The target is a cupin domain-containing protein from Pseudomonadaceae: MITYSSANKDDELVYIGSPESLGATTLSETEIKLYARLDLGGGEAPLTTGLFEVTKGRFRFTYPFSELATLIEGEIEITDESGNSVTYEGGDGRSWFIRKGATVIWDVKSEKARKSFFSATTDI

The starting antibody Fv, with VH and VL each numbered sequentially: VH: QVQLQESGPGLVKPSETLSLTCTVSGGSIKNEIWSWIRQPPGKGLEWIGYILDDEPTGYNPSLKSRVTISVDTAKNQFSLNLNSVTAADTAVYYCARGEKKYRSNFLFVFALGVWGQGTPVTVSS VL: DIVMTQSPLSLPVTPGEPASMSCRSSQSLEDSSGSNYLDWYLQKPGQSPQLLIYLASKRASGVSDRFSGSGSGTNFTLKISRVEAEDVGVYYCMQPRYRSVTFGPGTKVDIK

This is the structural model for those sequences.
């Protein structure tokens, strides 16, 4: 059993690059850094879970996987292709589901934001 | 084509810091995985660490307390500092480029496809 | 810690004949999708290592089709279908799957 909670806000993560490393596009002038830890899955695994952290800024991302994620720390706004926006704050158990192929804009309002995630590369 | 060349002093005194530089030509240092590997005389290969952009993404646990890998983007170079060396640190030091793959919020590093020529370092009084 | 072992440590070969060597890991290198994170490198005398095989079975660019990799989980094999004189050197397996990269001890291939 793997548990995710506010207790994970300070867990050690590994630097994994910029939004461009994931195929996303940075929209803000500030440099955005990404960090992650993989807890289940890996490589070509269709299902993965872990932690992900992003620093302040805005980027556009078209998801090559479906994702259920919960915000552990920070404040982000996610805007979908229809212009609908939702603001998430860590510690409230705020979660989202984004389907593979969807394009969104992430706006990280805090100095950093951290999520737990479950991701699937298969169609659902 | 990307080419890698190690440089630095071939002789280092015990307890001092070993400093090496890898010069990258034929490509940008950004958005690539760079690595240091060493080979003691007559022995096998030992991985030292990885760096992406200007941040390390991993170190060999046996060396982590003594090692720093860094990048100079303006010079298109990355460097190795190994503190408090002993005779056991005598080796040929290689720089290399790793392949990377991003999937489901994580970076996977595999395959060291491009290597420098290697630079011998002796730790001796 | 992942322990990598190779067998044999010394492999005398005759040009024109096939050769085979193995690599074993202390933990599975196979992920849940069936991908196996195992590389093979050749270090010829006086040269830097060169990548031969990655992901257990994929040949690197420019590598002769005389080389083939196979295996899964904890057991892997490198085969040379017909040995040539330039195949002399030390063959290392390497696992990159976990946070700490580990090389095997090497198989030294020499002409008989």
């Amino acid at each position: 059993m793997i548990t995710y909670s506010s207790a994970n806000k300070d867990d050690e993560l590994v630097y994994i690059g910029s939004p461009e490393s994931l195929g996303a596009t940075t929209l803000s002038e500030t440099e955005i850094k990404l960090y992650a830890r993989l807890d289940l899955g890996g490589g070509e695994a269709p299902l993965t879970t872990g932690l992900f952290e992003v620093t302040k800024g805005r980027f556009r991302f078209t998801y090559p996987f479906s994702e259920l994620a919960t915000l552990i720390e920070g404040e982000i706004e996610i805007t979908d292709e229809s212009g609908n926006s939702v603001t998430y704050e860590g510690g409230d158990g705020r979660s989202w589901f984004i389907r593979k192929g969807a394009t969104v804009i992430w706006d990280v309002k805090s100095e950093k934001a951290r999520k737990s995630f479950f991701s699937a590369t298969t169609d659902i | 084509q990307v080419q890698l060349q190690e440089s630095g002093p071939g002789l280092v005194k015990p307890s001092e810091t070993l400093s090496l530089t890898c010069t990258v030509s034929g490509g940008s240092i950004k958005n690539e995985i760079w690595s240091w590997i060493r080979q003691p005389p007559g022995k096998g290969l030992e991985w030292i660490g990885y760096i992406l952009d200007d941040e390390p993404t991993g170190y060999n646990p046996s060396l982590k307390s003594r090692v720093t890998i860094s990048v100079d983007t303006a010079k298109n170079q990355f460097s190795l500092n190994l503190n408090s060396v002993t005779a056991a640190d005598t080796a040929v030091y290689y720089c290399a480029r790793g392949e990377k793959k991003y999937r489901s919020n994580f970076l996977f590093v595999f395959a060291l496809g491009v290597w420098g020529q290697g630079t011998p370092v002796t730790v001796s009084s | 810690d992942i322990v990598m072992t190779q067998s044999p440590l010394s492999l005398p070969v005759t040009p024109g004949e096939p050769a085979s060597m193995s690599c074993r890991s202390s933990q599975s290198l196979e992920d849940s999708s069936g991908s196996n994170y195992l590389d093979w490198y050749l270090q010829k005398p006086g040269q830097s290592p060169q990548l031969l095989i990655y992901l257990a079975s994929k040949r690197a660019s420019g590598v002769s089709d005389r080389f083939s990799g196979s295996g899964s989980g904890t057991n892997f094999t490198l085969k040379i279908s017909r040995v040539e004189a330039e195949d002399v050197g030390v063959y290392y397996c390497m696992q990159p799957r976990y946070r700490s990269v580990t090389f095997g001890p090497g198989t030294k291939v020499d002409i008989k």

All structures and binding outcomes here are computed predictions, not measurements.

## Candidate 1

Does predicted binding rise after VH Thr57Ile? Yes, it rises, and this candidate becomes the incumbent. In CDR-H2, threonine rests against target Tyr15, whereas the more hydrophobic isoleucine only grazes it, so the contacts do not explain the gain.

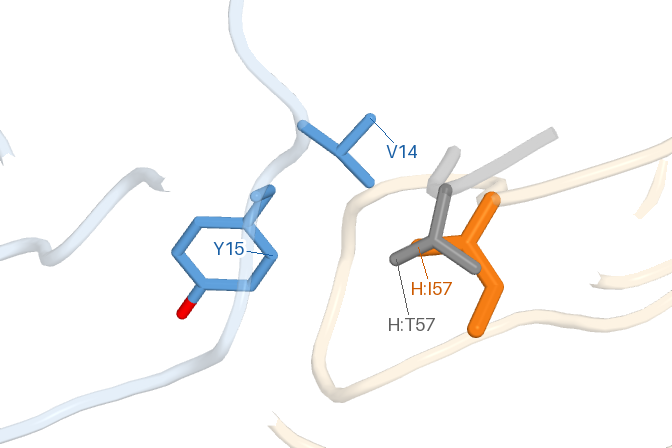
VH Thr57Ile beside target Val14 and Tyr15, with the old side chain gray, the new one orange and target residues blue. Here and below, any dashes link polar atoms that lie close in one sampled model; a bond that most other predictions lack is treated as absent in the text.

## Candidate 2

Are VH Asn31His and VL Ser33Tyr harmful or helpful to the modelled complex? Harmful. In CDR-H1, histidine keeps the hydrogen bond to target Ser18 but drops that to Ser21. In CDR-L1, tyrosine moves its contacts from target Glu44 toward Pro46 and Leu47. The pose shifts, and VH Lys101 loses its salt bridge to target Glu44. Added bulk at either position may be responsible.

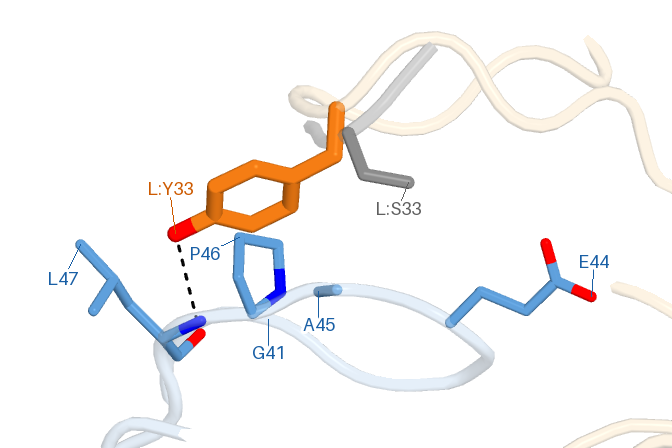
VL Ser33Tyr near target Glu44, Ala45, Pro46 and Leu47.

## Candidate 3

How would binding shift if the incumbent took on VH Leu52Val? It is predicted to weaken. This CDR-H2 leucine lies against target Tyr15 and Ile16, and valine seems too short to reach Ile16. VH Glu55 also loses its hydrogen bond to target Tyr35.

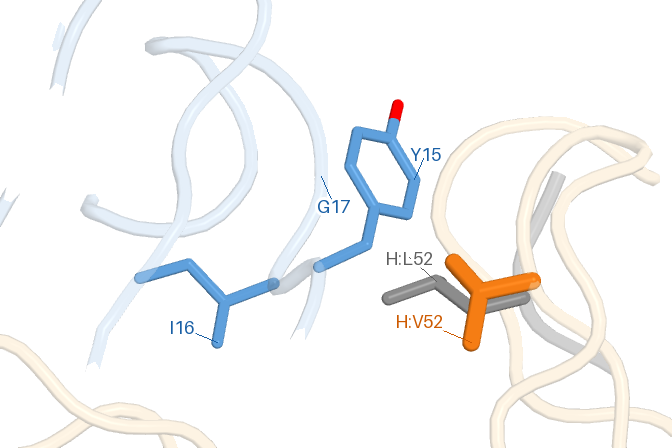
VH Leu52Val beside target Tyr15, Ile16 and Gly17.

## Candidate 4

Does computed binding rise after VH Arg103Tyr? No, it stays about flat, and the incumbent remains. The CDR-H3 arginine forms a salt bridge with target Glu44 and a hydrogen bond with Thr121. Tyrosine instead lies along target Gly43 and Glu44 and bonds to the latter's backbone, apparently an even trade.

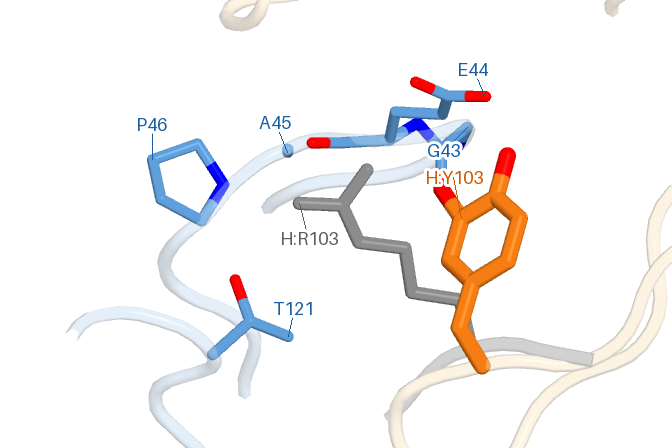
VH Arg103Tyr with target Gly43, Glu44 and Thr121.

## Candidate 5

Do VL Asp31Tyr and VL Tyr37Arg harm or help the predicted complex? They harm it greatly. The original CDR-L1 residues hydrogen-bond to the target backbone at Glu44 and Gly43, respectively. The new tyrosine merely leans on target Gly42, and the arginine finds no lasting partner, which probably loosens the hold on this loop.

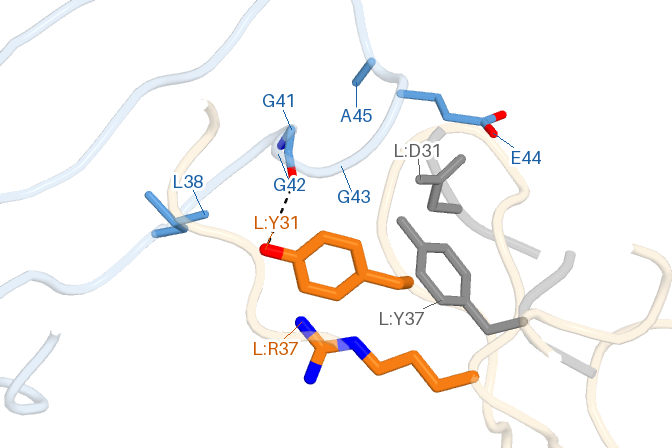
VL Asp31Tyr and Tyr37Arg beside the target loop from Gly41 to Ala45.

## Candidate 6

How would binding shift with VH Asn105Gln? It is expected to strengthen, so the substitution is kept. At this CDR-H3 position, both amides nestle against target Phe52, Phe65 and Phe117 and hydrogen-bond to Glu67 and Lys115. Glutamine's extra length may let the loop settle better, since neighboring VH Ser104 gains a hydrogen bond to target Ser119.

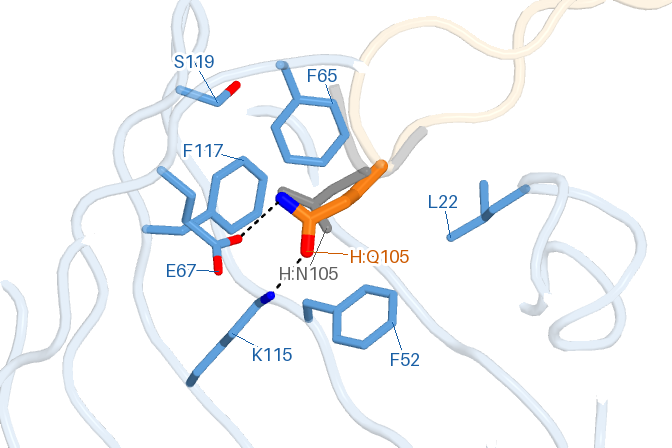
VH Asn105Gln among target Phe52, Phe65, Glu67, Lys115 and Phe117.

## Candidate 7

Does predicted binding rise after VH Arg103Lys and VH Gln105Ile? No, it falls sharply. Lysine lacks arginine's salt bridge to target Glu44. Isoleucine touches target Leu22 and Phe65 but cannot replace glutamine's hydrogen bonds to Glu67 and Lys115. The pose shifts, and VH Tyr102 leaves target Ile16. The lost polar contacts may have positioned CDR-H3, though the substitutions' effects cannot be separated.

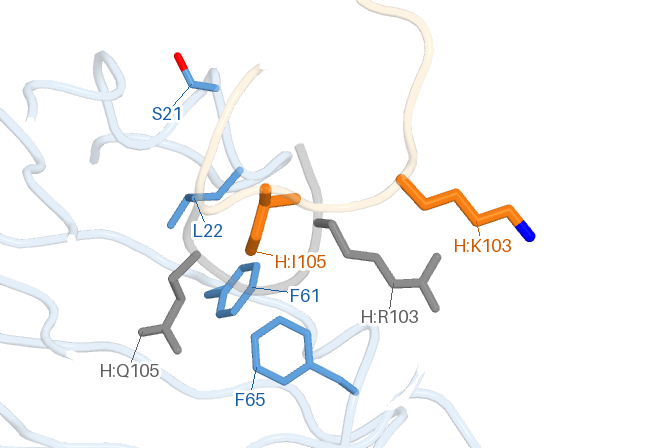
VH Gln105Ile and Arg103Lys, with the old binder laid onto the new pose, near target Ser21, Leu22, Phe61 and Phe65.

## Candidate 8

Are VH Arg103His and VL Ser33Gly harmful or helpful to the modelled complex? Helpful, and both join the incumbent. Histidine gives up the salt bridge to target Glu44 but fits along that loop, hydrogen-bonding to the backbone of Gly43 and Ala45. Glycine sheds most of serine's contact with the same loop, while VL Asp31 now meets target Gly42. Together they may suit the loop's shape better.

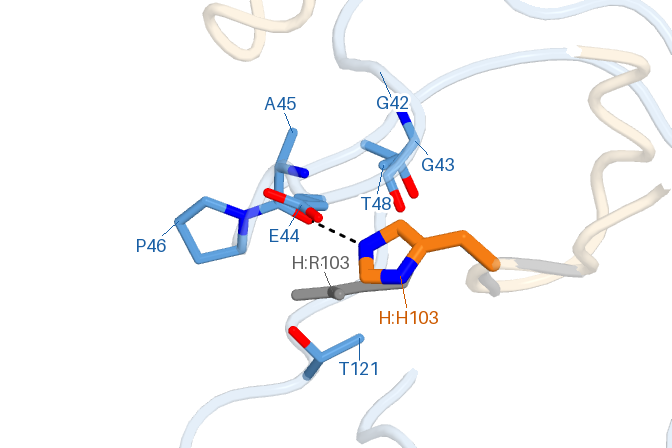
VH Arg103His against target Gly43, Glu44 and Ala45.

## Candidate 9

How would binding shift if the incumbent took on VH Gly98Ala and VL Ser35Thr? It is predicted to strengthen, and both are carried forward. VH position 98 in CDR-H3 has no stable target contact before or after, and VL position 35 in CDR-L1 only skims the target around Glu44. The contacts offer no explanation, although either substitution might stiffen its own loop.

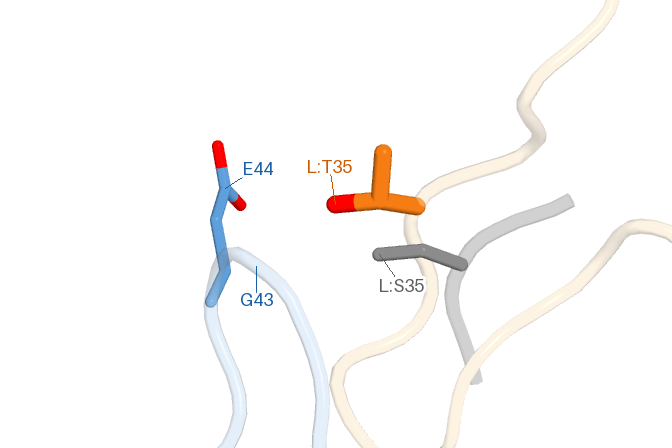
VL Ser35Thr near target Gly43 and Glu44.

## Candidate 10

Does computed binding rise after VH Ser104Asp and VH Phe108Ala, both in CDR-H3? No, it falls. Aspartate keeps serine's hydrogen bond to target Ser119, loses that to Thr48 and brings a charge against Phe65. Alanine removes the ring that covers target Leu38, Gly42 and Gly43. Either change could account for the decline.

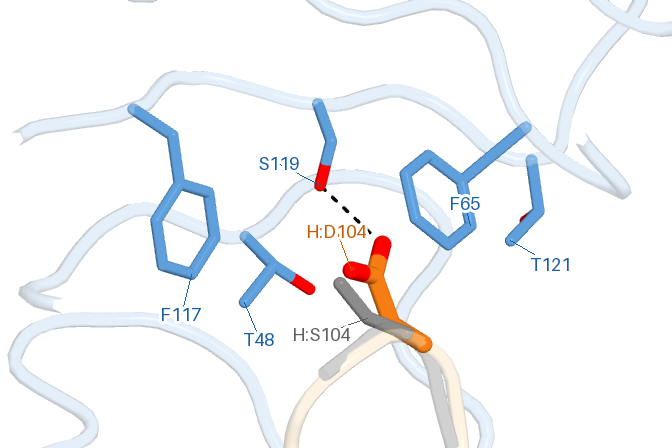
VH Ser104Asp among target Thr48, Phe65 and Ser119.

## Candidate 11

Do VH Tyr102Asn and VL Arg99Asp harm or help the predicted complex? They harm it severely. The CDR-H3 tyrosine bonds to the backbone of target Ile16 and presses against Ile16, Ser21 and Leu22, while asparagine only bonds to the Ser21 backbone. In CDR-L3, aspartate loses arginine's faint touch on target Val14. The missing ring seems the likelier cause, but the charge reversal may contribute.

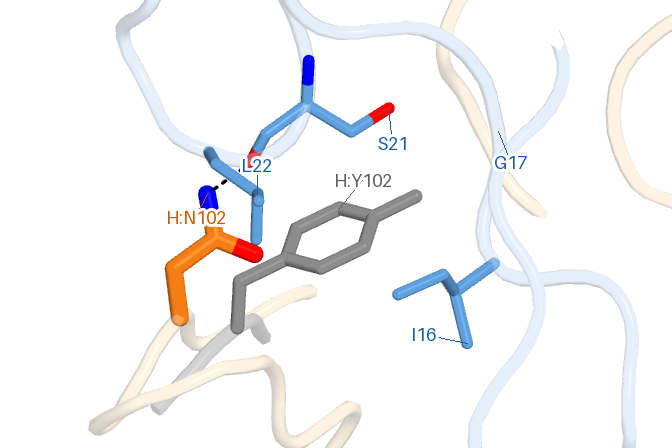
VH Tyr102Asn beside target Ile16, Ser21 and Leu22.

## Candidate 12

How would binding shift with VH Tyr102Glu and VL Ser32Lys? It is expected to weaken. Glutamate loses tyrosine's hold on target Ile16 and hardly reaches Ser21 and Leu22. The CDR-L1 lysine settles against target Leu40 and Gly41, where serine only brushes the loop, but this apparently cannot make up for the ring.

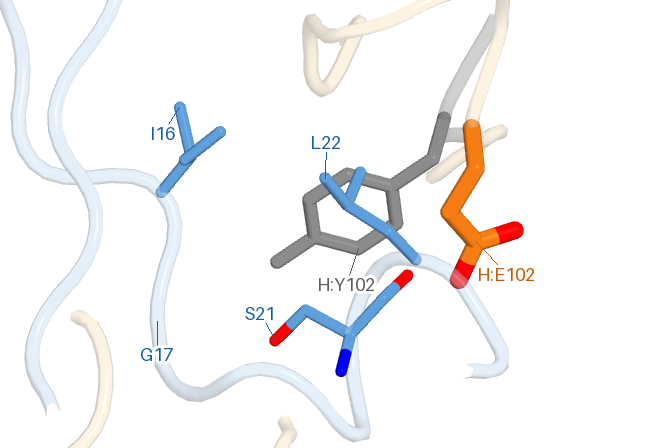
VH Tyr102Glu beside target Ile16, Ser21 and Leu22.

## Candidate 13

Does predicted binding rise after VH Ser104Asn and VL Asp31Val? No, it falls. Asparagine preserves the hydrogen bonds to target Thr48 and Ser119 and adds contact with Phe65. Nonpolar valine cannot make aspartate's bond to the target Gly43 backbone, and VH Lys101 and VL Tyr37 lose theirs too. That broken network is a plausible cause.

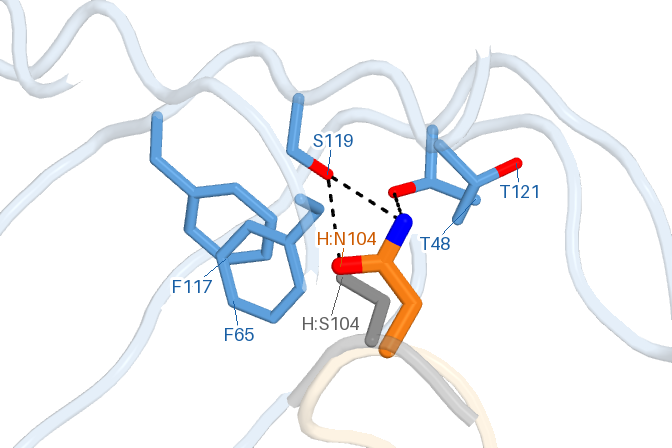
VH Ser104Asn among target Thr48, Phe65 and Ser119.

## Candidate 14

Is VH Phe106Ala harmful or helpful to the modelled complex? Neither; it is roughly neutral, and the incumbent stands. This CDR-H3 phenylalanine spans target Ala36, Arg37 and Leu38, while alanine reaches only Leu38. The ring may add little, or a new bond from VL Ser32 to the target Gly41 backbone may offset its loss.

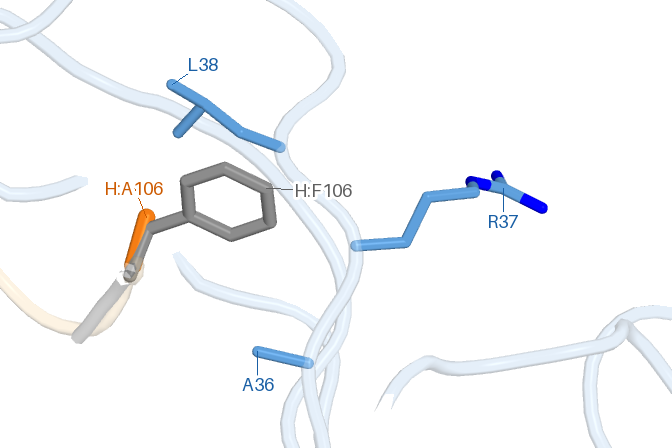
VH Phe106Ala beside target Ala36, Arg37 and Leu38.

## Candidate 15

How would binding shift if the incumbent took on VH Ser104Tyr? It is predicted to weaken. Tyrosine touches more of the target and bonds to Pro46 and Thr121, but forfeits serine's hydrogen bonds to Thr48 and Ser119. VH Lys101 also loses its bond to target Gly43, suggesting that the bulky ring disturbs the surrounding fit.

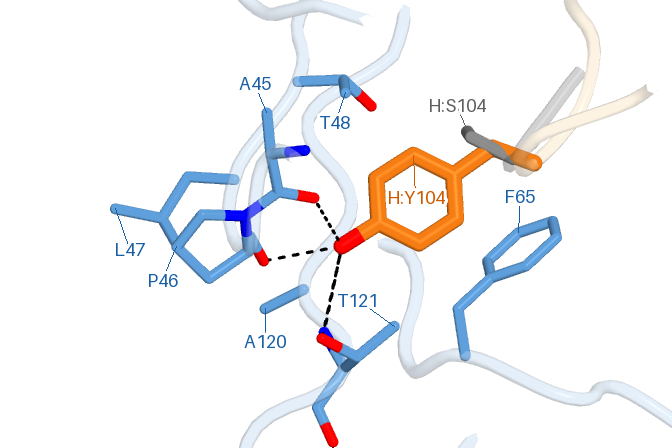
VH Ser104Tyr among target Pro46, Thr48, Phe65 and Thr121.

## Candidate 16

Does computed binding rise after VL Asp31Asn? No, it falls steeply. Asparagine is similar in size but uncharged, and it bonds to the backbone of target Gly42 instead of Gly43. The bond from VH Lys101 to target Gly43 disappears as well, so the carboxylate may organize both chains around this loop.

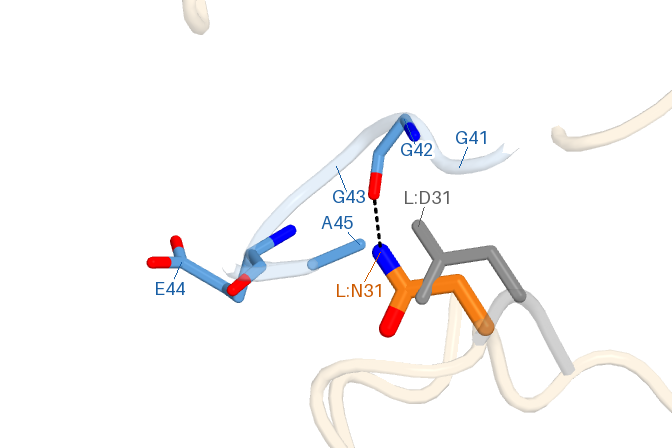
VL Asp31Asn beside target Gly42, Gly43 and Glu44.

## Candidate 17

Is VL Tyr37Arg alone harmful or helpful to the predicted complex? Very harmful. Tyrosine bonds to the target Gly43 backbone, whereas arginine makes no persistent contact, and VH Lys101 again loses its bond there. A new salt bridge from VL Arg99 to target Glu12 does not rescue it. A rigid ring probably presents its polar group more precisely than flexible arginine can.

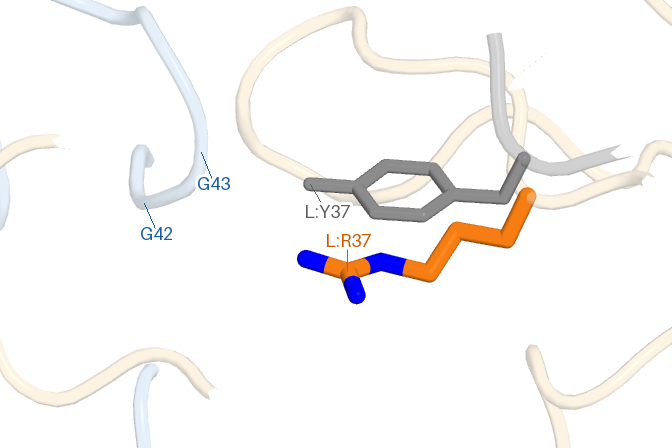
VL Tyr37Arg near target Gly42 and Gly43.

## What the target wants

The best design is candidate 9, predicted to bind far better than the start, with a confidently modelled interface. It carries VH Thr57Ile, Gly98Ala, Arg103His and Asn105Gln, plus VL Ser33Gly and Ser35Thr.

Its sequence is: VH: QVQLQESGPGLVKPSETLSLTCTVSGGSIKNEIWSWIRQPPGKGLEWIGYILDDEPIGYNPSLKSRVTISVDTAKNQFSLNLNSVTAADTAVYYCARAEKKYHSQFLFVFALGVWGQGTPVTVSS VL: DIVMTQSPLSLPVTPGEPASMSCRSSQSLEDSGGTNYLDWYLQKPGQSPQLLIYLASKRASGVSDRFSGSGSGTNFTLKISRVEAEDVGVYYCMQPRYRSVTFGPGTKVDIK

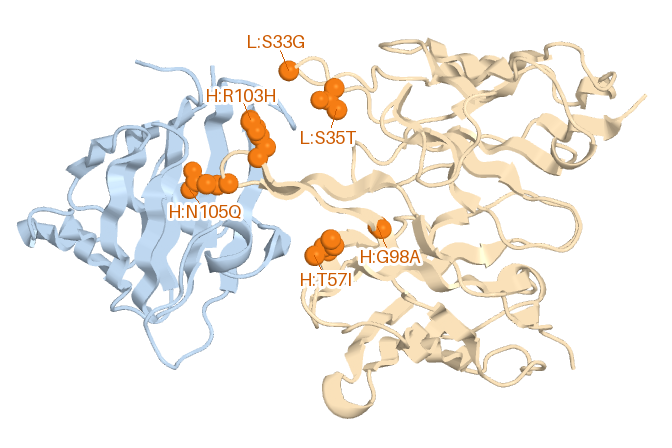
The final complex, with the target pale blue, the binder pale orange and side chains that differ from the start as orange spheres.

The predictions favor an interface led by CDR-H3. They prefer glutamine at VH 105, pairing with target Glu67 and Lys115 amid phenylalanines, a small hydroxyl at VH 104 for target Thr48 and Ser119, and tyrosine at VH 102 against target Ile16. In CDR-H2, they favor hydrophobic VH Leu52 and Ile57 beside target Tyr15.

The target's glycine-rich loop appears best held through its backbone, by aspartate at VL 31 and tyrosine at VL 37, with VH Lys101 alongside. Histidine at VH 103 does well there when paired with glycine at VL 33, while the ring at VH 106 seems dispensable.

The predictions argue against shortening VH 52, putting a large ring at VH 104 and, most clearly, removing the charge at VL 31 or placing arginine at VL 37.